A tyrosine on a loop, with a lysine just before it, was the landmark of this site on an acyl carrier protein phosphodiesterase from Flavobacteriales. Against it stood a 66-residue minibinder, mutated step by step, with each variant compared with the parent, the best design up to that point. Every structure and outcome here reflected a prediction model's reading of the interface, and none was measured at the bench.

The target sequence: MNYLAHSYLAFTDEQIVGQFLEDVIPNRDRFSFPEKIQQGITLHREIDTFTDAHPEISEAKKIFSPLVRLYAGAFVDVSMDYFLANSLADEVLKNHAERVYRVLRKYQEMLPEKLIRMVDGMEKDNWLYNYKEDWGIKYSMQNVLNKAKYLEKDLPVFELFLANKPQLQKHFDRFFPDLFEYAQKVNSEF

The starting binder: QYFESDEELKKAIKKEFDILKEKYPNVTEETIKEYVDELREVAGLEKYEDILEEELEEFKKEVLNQ

In silico complex, binder last:
């Protein structure tokens, strides 16, 4: 899953922080954070493990893999954030995005410089809200292409997404309730 | 994963290495390491390390012994 889903599947402010830390810290550093932030790191890992094993996600990957090969998971993750954003009432999504930015700023002194720079861009361009927009997903998919050293930068991944949007929506609708239930279960065991 | 078996995964890894060889005709051990590290991260192949290392050693023999 990507930034919107990970932040949405956090049940405390500290868990939001932990969800964002997982992508930017070495594994050995995860135990240096307060326990509730560590819960967010654990949620992030459990969400990704569950997502990768889910049959509907495996089917969604088949849409992208002819174009992007073993990178398909990254484009499915971005696609699922589009559908999550559009599944929420506009005011719910807007308030969630604003809460996430506020929380990450509140904990800024605990964040690596790399993550602070990402939060700067995310808040400025309102990434979490703009995932609902086709142009927002276009930018996110181009960022995945640009970050990958061994994948062509001009692959038509956004056009592939648009052409398969109805089918990807069905995969999201069958997948996300299972993920949400799983995340709640993991949280209950803290 | 959408892979139905270890053999399907091996085939996908071999395809990636064939693409690497085509795009980088003078591939180095450093380039191979960077690519394998990227695949581990983006494709979640660290769970399949035994398969990946087997294919990696075979690929290294093919391209670095020449």
């Amino acid at each position: 899953m990507n930034y919107l889903a990970h932040s949405y599947l956090a049940f405390t402010d500290e868990q939001i922080v932990g969800q964002f830390l997982e992508d930017v810290i070495p594994n050995r550093d995860r135990f240096s954070f307060p326990e509730k932030i560590q819960q967010g790191i654990t949620l992030h890992r459990e969400i990704d493990t569950f997502t990768d094993a889910h049959p509907e996600i495996s089917e969604a990957k088949k849409i992208f893999s002819p174009l992007v090969r073993l990178y398909a998971g990254a484009f499915v993750d971005v696609s699922m954030d589009y559908f999550l954003a559009n599944s929420l009432a506009d005011e719910v999504l807007k308030n969630h995005a604003e809460r996430v930015y506020r929380v990450l700023r509140k904990y800024q002194e605990m964040l690596p410089e790399k993550l602070i720079r990402m939060v700067d861009g995310m808040e400025k361009d309102n990434w979490l809200y703009n995932y609902k927009e086709d142009w927002g997903i276009k930018y996110s998919m181009q960022n995945v292409l640009n970050k990958a050293k061994y994948l062509e930068k001009d692959l038509p991944v956004f056009e592939l997404f648009l052409a398969n949007k109805p089918q990807l929506q069905k995969h999201f609708d069958r997948f996300f309730p299972d993920l949400f239930e799983y995340a709640q279960k993991v949280n209950s065991e803290f | 994963q959408y892979f139905e078996s270890d053999e399907e995964l091996k085939k996908a890894i071999k395809k990636e290495f064939d693409i690497l060889k085509e795009k980088y005709p003078n591939v180095t051990e450093e380039t191979i390491k960077e690519y394998v590290d990227e695949l581990r991260e983006v494709a979640g192949l660290e769970k399949y390390e035994d398969i990946l290392e087997e294919e990696l050693e075979e690929f290294k023999k093919e391209v670095l012994n020449q």

That tyrosine was the target's Y150, surrounded by the binder's L20, Y24, T31, E34 and Y35. Nearby, the target's R69, L70 and Y71 offered a positive charge and a greasy patch. The binder's E16 paired with the charge, while its F3, L39, V42 and A43 covered the patch. The binder's Y2 rested on a target helix at S58 and K62.

The first step changed E to H at position 38, in the binder's second helix, and the variant was predicted to bind more weakly. The glutamate had hydrogen-bonded to the target's Y71 and to the backbone of K149 and Y150. With histidine, no reliable complex emerged, probably because a neutral ring could not replace a carboxylate as an acceptor for that network.

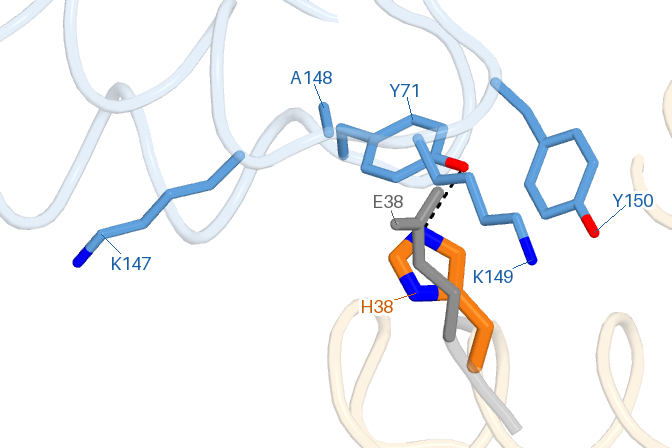
E to H at position 38 near the target's Y71, K149 and Y150, with the old side chain gray, the new one orange and target residues blue. The close-ups each come from a single predicted structure, whose polar contacts are dashed; a bond that most other predictions lack is treated as absent in the text.

With A to P at position 43, in the loop after that helix, the binder was predicted to bind more tightly. Alanine had touched the target's L70, whereas proline lay against G73, A74 and D77. The binder's Y2 also gained hydrogen bonds to the target's S58 and S65. The rigid ring may have set the loop against a helix surface whose small residues allowed close approach. This became the parent.

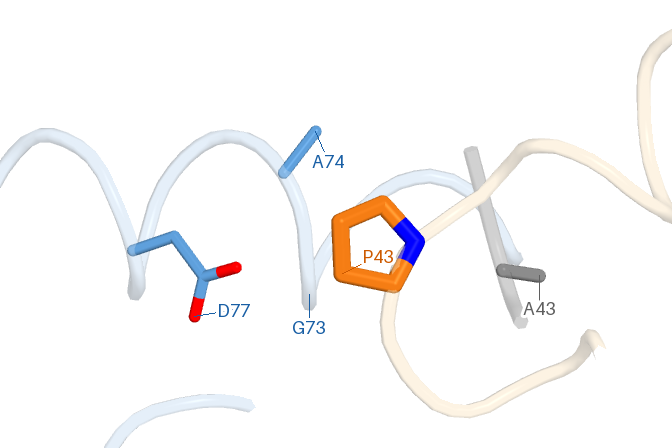
A to P at position 43 beside the target's G73, A74 and D77, with the old binder laid onto the new pose.

Next came A to V at position 12 and E to P at position 34, and predicted binding was far weaker. The alanine, in the first helix, had only grazed the target's L70. The glutamate, in the second, had formed a salt bridge with K149 and a hydrogen bond to Y150. The variant had no dependable pose. Proline removes the charge and disrupts helices, making it the likelier culprit, though it was not tested alone.

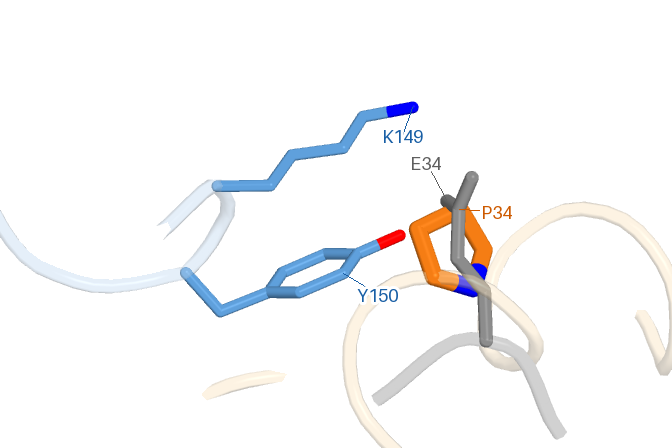
E to P at position 34 near the target's K149 and Y150, with the variant laid onto the parent's pose.

Changing P to L at position 43 gave a design predicted to bind more weakly. Leucine left the target's G73, A74 and D77 for L70, where alanine had been, and the binder's Y2 lost its hydrogen bonds. That suggested proline's shape mattered more than hydrophobic bulk.

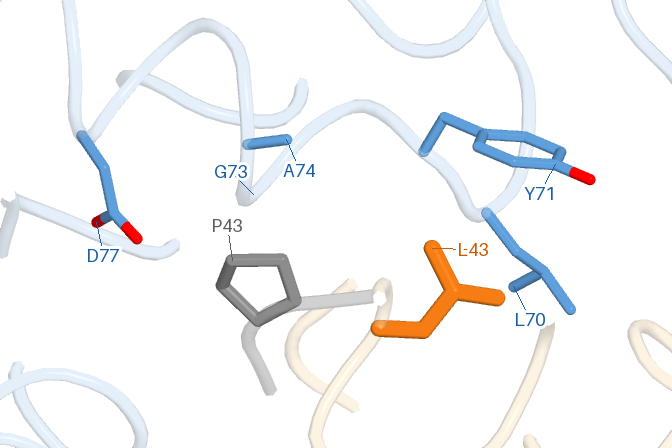
P to L at position 43 among the target's L70, G73, A74 and D77.

The following step combined E to D at position 34 with Y to F at position 35, and tighter binding was predicted. The shorter acid kept the salt bridge to the target's K149 and the hydrogen bond to Y150, and phenylalanine leaned on Y150 as its predecessor had. Such similar contacts did not explain the gain. Both mutations were carried forward.

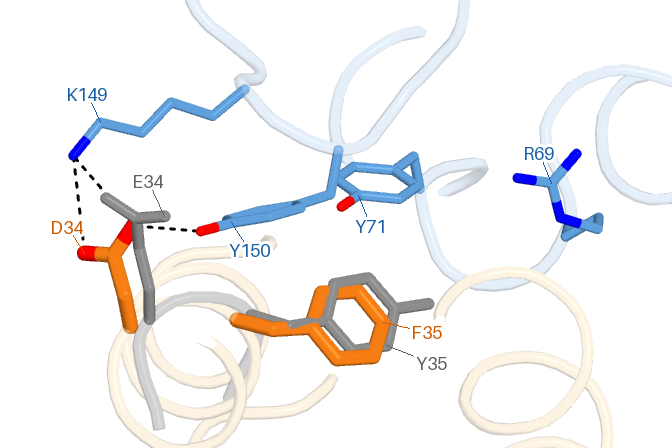
E to D at position 34 and Y to F at position 35 beside the target's K149 and Y150.

A variant with A to I at position 12 and E to F at position 38 was predicted to bind much more weakly. The model could not place it with confidence. The alanine had touched the target's L70, but the more suspicious loss was the glutamate, since phenylalanine cannot make its hydrogen bonds to Y71 and the K149 loop.

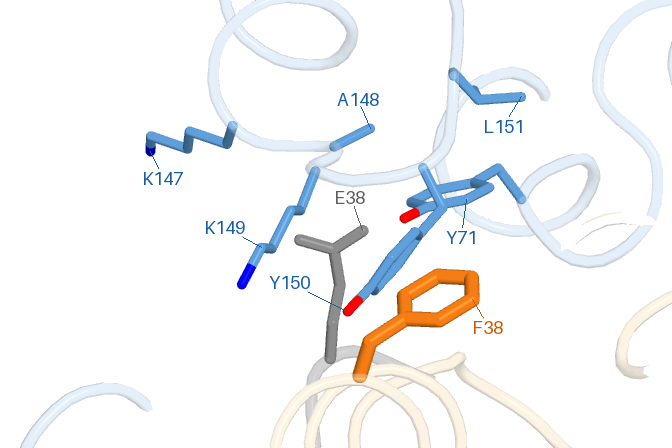
E to F at position 38 near the target's Y71, K149 and Y150.

Then came E to D at position 16, L to F at position 20 and L to E at position 39, with far weaker binding predicted. In the first helix, the binder's E16 had paired with the target's R69, and L20 had touched Y150. In the second, L39 had covered the target's L70 and Y71. No credible pose remained. A charge on that greasy patch could have been costly, but the effects could not be separated.

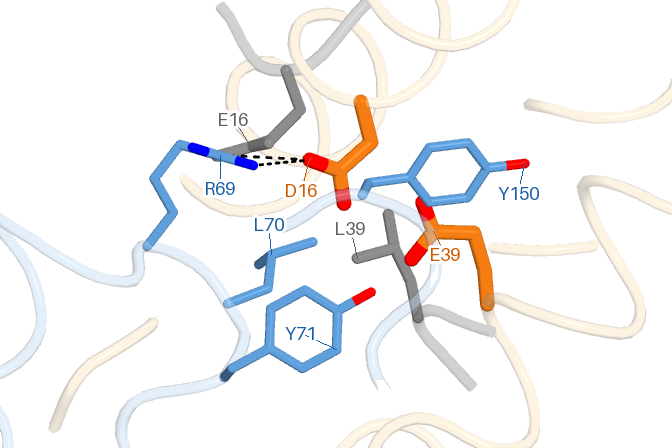
E to D at position 16 and L to E at position 39 near the target's R69, L70 and Y71.

Pairing Y to F at position 2 with F to H at position 35 also left the binder predicted to bind far more weakly. In the N-terminal loop, F2 lacked the tyrosine's hydrogen bonds to the target's S58 and S65 and lay against K61 and L70. The binder's H35 still met Y150, though a smaller, more polar ring may have suited it less. Either mutation could have contributed.

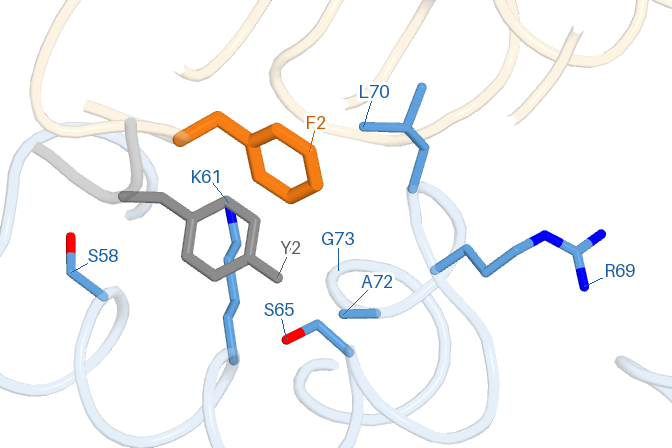
Y to F at position 2 near the target's S58, K61, S65 and L70.

On its own, E to R at position 16 weakened predicted binding sharply. A positive side chain replaced the salt-bridge partner of the target's R69, and the model found no convincing complex. Repulsion was a natural inference, on top of the lost pairing.

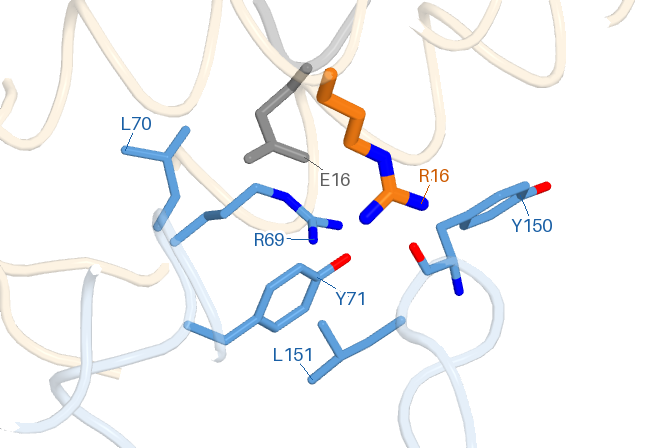
E to R at position 16 near the target's R69 and L70, with the variant laid onto the parent's pose.

With E to F at position 16, the binder was again predicted to bind much more weakly. The pose was just as uncertain, although phenylalanine carries no charge to repel the target's R69. Avoiding repulsion was apparently not enough, and the position seemed to need an acid.

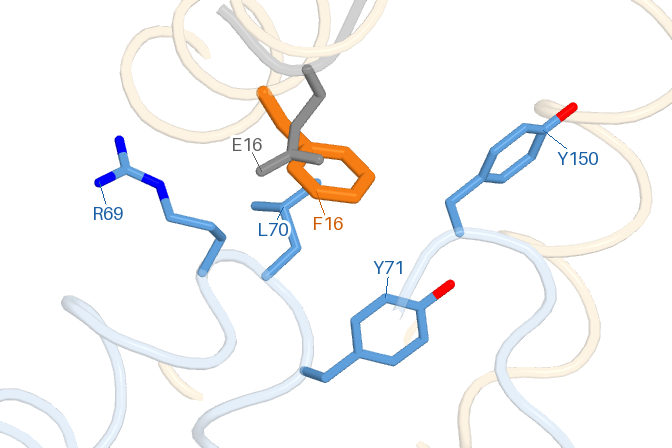
E to F at position 16 near the target's R69 and L70.

Another step made Y to N at position 2, E to D at position 16 and F to L at position 35, and weaker binding was predicted. The binder's D16 kept the salt bridge to the target's R69, and L35 still touched Y150. Asparagine hydrogen-bonded to the target's S58 and the backbone of D52, but gave up K61, K62 and S65. Losing aromatic surface at positions 2 and 35 may have outweighed those bonds.

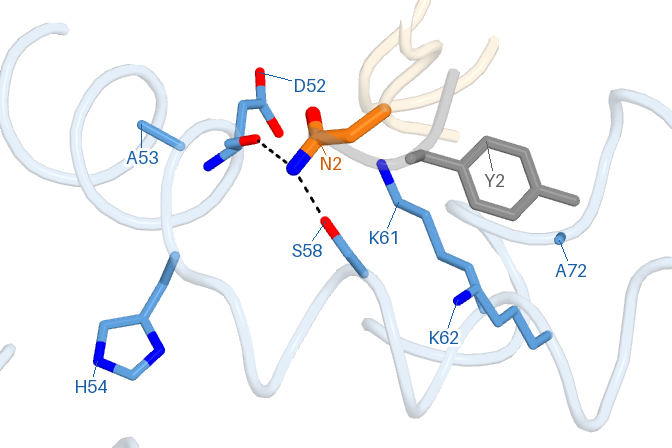
Y to N at position 2 near the target's D52, S58, K61 and K62.

Y to F at position 2 returned alongside V to L at position 42, and this design was predicted to bind more tightly. Here F2 kept the backbone hydrogen bond to the target's S58 and lay along S58, K61, K62 and S65, so the hydroxyl appeared dispensable. Just past the second helix, the longer L42 reached the target's L70 as well as Y71, while the binder's L39 withdrew from both. The pair passed into the new parent, and its success cast suspicion on the earlier H35.

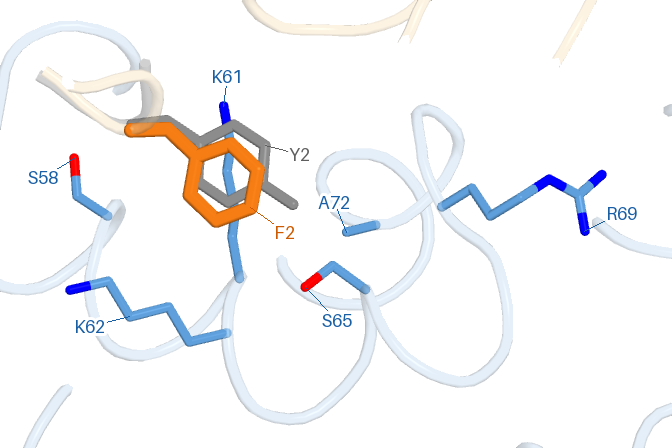
Y to F at position 2 beside the target's S58, K61, K62 and S65.

For K to Y at position 15 with G to R at position 44, the prediction was weaker binding. In the first helix, tyrosine touched the target's R69 as lysine had. In the loop, arginine traded glycine's backbone hydrogen bond to the target's D52 for a salt bridge, but the binder's P43 came away from G73 and A74. The loop may have needed glycine's freedom to seat the proline.

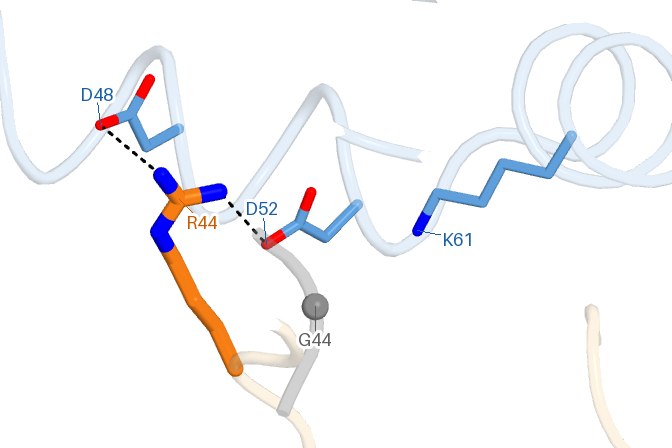
G to R at position 44 near the target's D48, D52 and K61.

A design with K to V at position 15, V to P at position 27 and L to E at position 56 was predicted to bind more tightly. Valine only brushed the target's R69. Binder positions 27, in a loop, and 56, in the third helix, made no lasting contact before or after. Elsewhere, the binder's L39 regained the target's Y71, and L45 met L70. The contacts did not single out a cause, and all three mutations were kept.

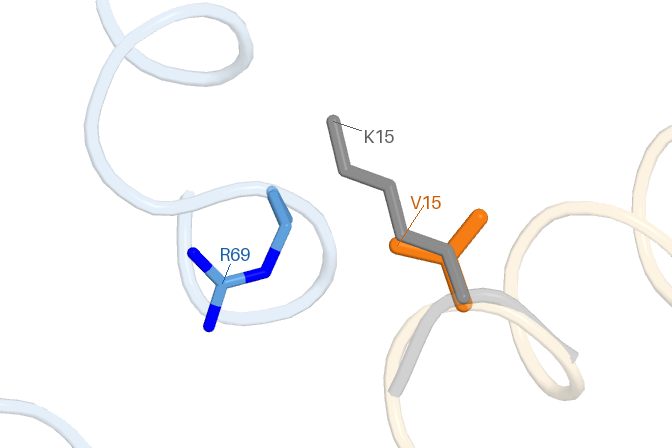
K to V at position 15 near the target's R69.

Combining E to D at position 16, D to E at position 34 and F to S at position 35 made predicted binding far weaker. No trustworthy pose was found. Each acid had made its salt bridge in earlier designs, which pointed, without proof, to serine being too small and polar to cover the target's Y150.

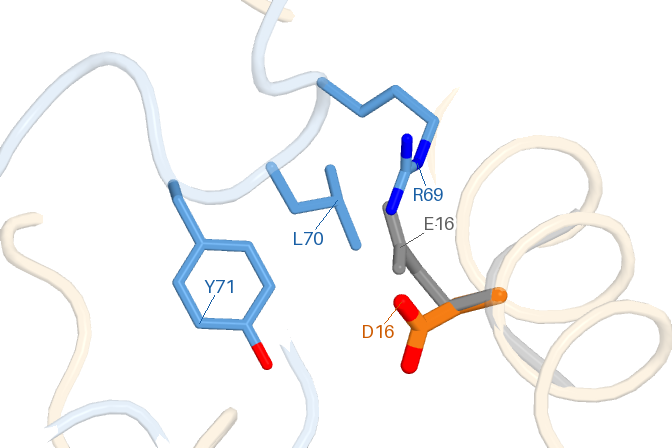
E to D at position 16 near the target's R69 and L70, with the variant laid onto the parent's pose.

After F to R at position 3, D to K at position 34 and L to I at position 42, the binder was predicted to bind much more weakly. Its placement became unreliable. The N-terminal F3 and L42 had both covered the target's L70, and lysine put a like charge where D34 had paired with K149. Any of these could have hurt.

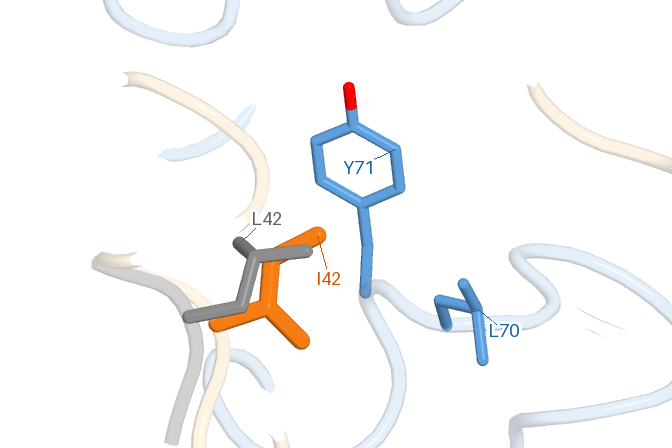
L to I at position 42 near the target's L70 and Y71, with the variant laid onto the parent's pose.

A to R at position 12, together with E to K at position 29, left predicted binding about the same. Arginine touched the target's L70 as alanine had, and position 29, in the second helix, stayed clear of the target. Position 12 evidently had room for a long, flexible side chain. The parent was retained.

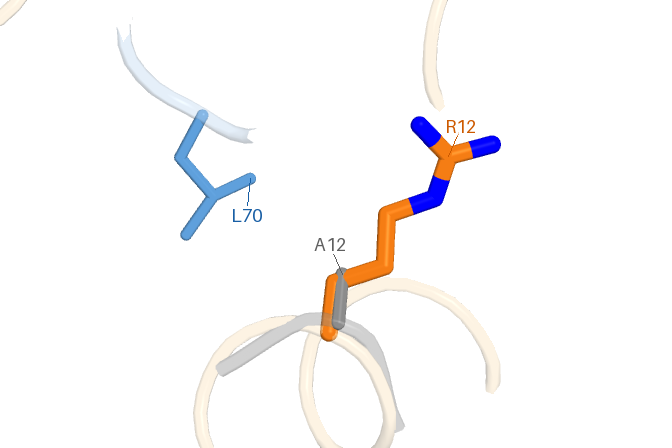
A to R at position 12 beside the target's L70.

With Q to N at position 1, F to V at position 2 and D to T at position 34, far weaker binding was predicted. The terminal glutamine had only skimmed the target. The variant, which the model could not position reliably, probably suffered more from losing the ring along the target's S58 helix, the charge opposite K149, or both.

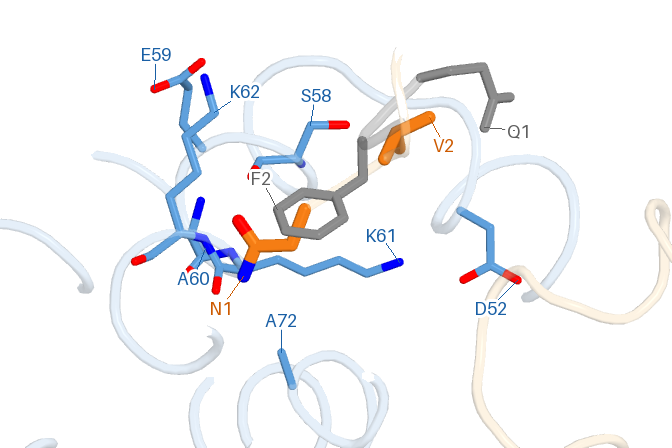
Q to N at position 1 and F to V at position 2 near the target's D52, S58, K61 and K62, with the variant laid onto the parent's pose.

The best design overall carried F2, V15, P27, D34, F35, L42, P43 and E56. It had a confidently modelled interface and was predicted to bind far more tightly than the starting binder.

Its sequence: QFFESDEELKKAIKVEFDILKEKYPNPTEETIKDFVDELRELPGLEKYEDILEEEEEEFKKEVLNQ

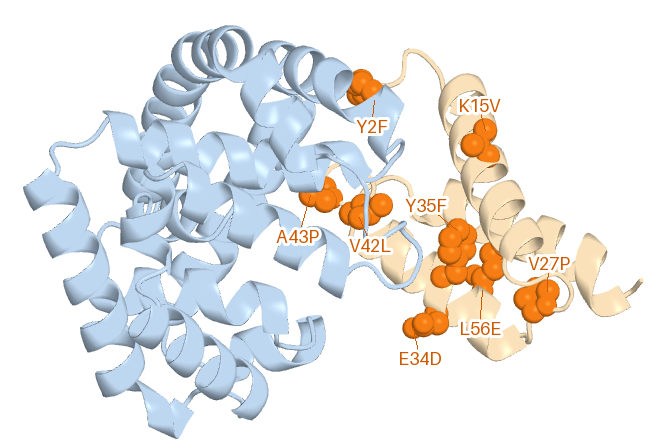
The whole final complex, with the target pale blue, the binder pale orange and side chains that differ from the start as orange spheres.

The predictions favored acids at three binder positions: E16 opposite the target's R69, D34 at K149 and Y150, and E38 bonded to Y71 and the loop backbone. They favored aromatic rings at position 2, along the target's S58 helix, and position 35, against Y150. Hydrophobic F3, L39 and L42 covered the target's L70 and Y71, and P43 followed by G44 fitted the stretch by G73, A74 and D52. Support was firmest for E16, E38 and P43, each tested alone.

They disfavored giving up those acids, shrinking those rings, placing charge on the greasy patch, or replacing the proline or glycine, even for a new salt bridge.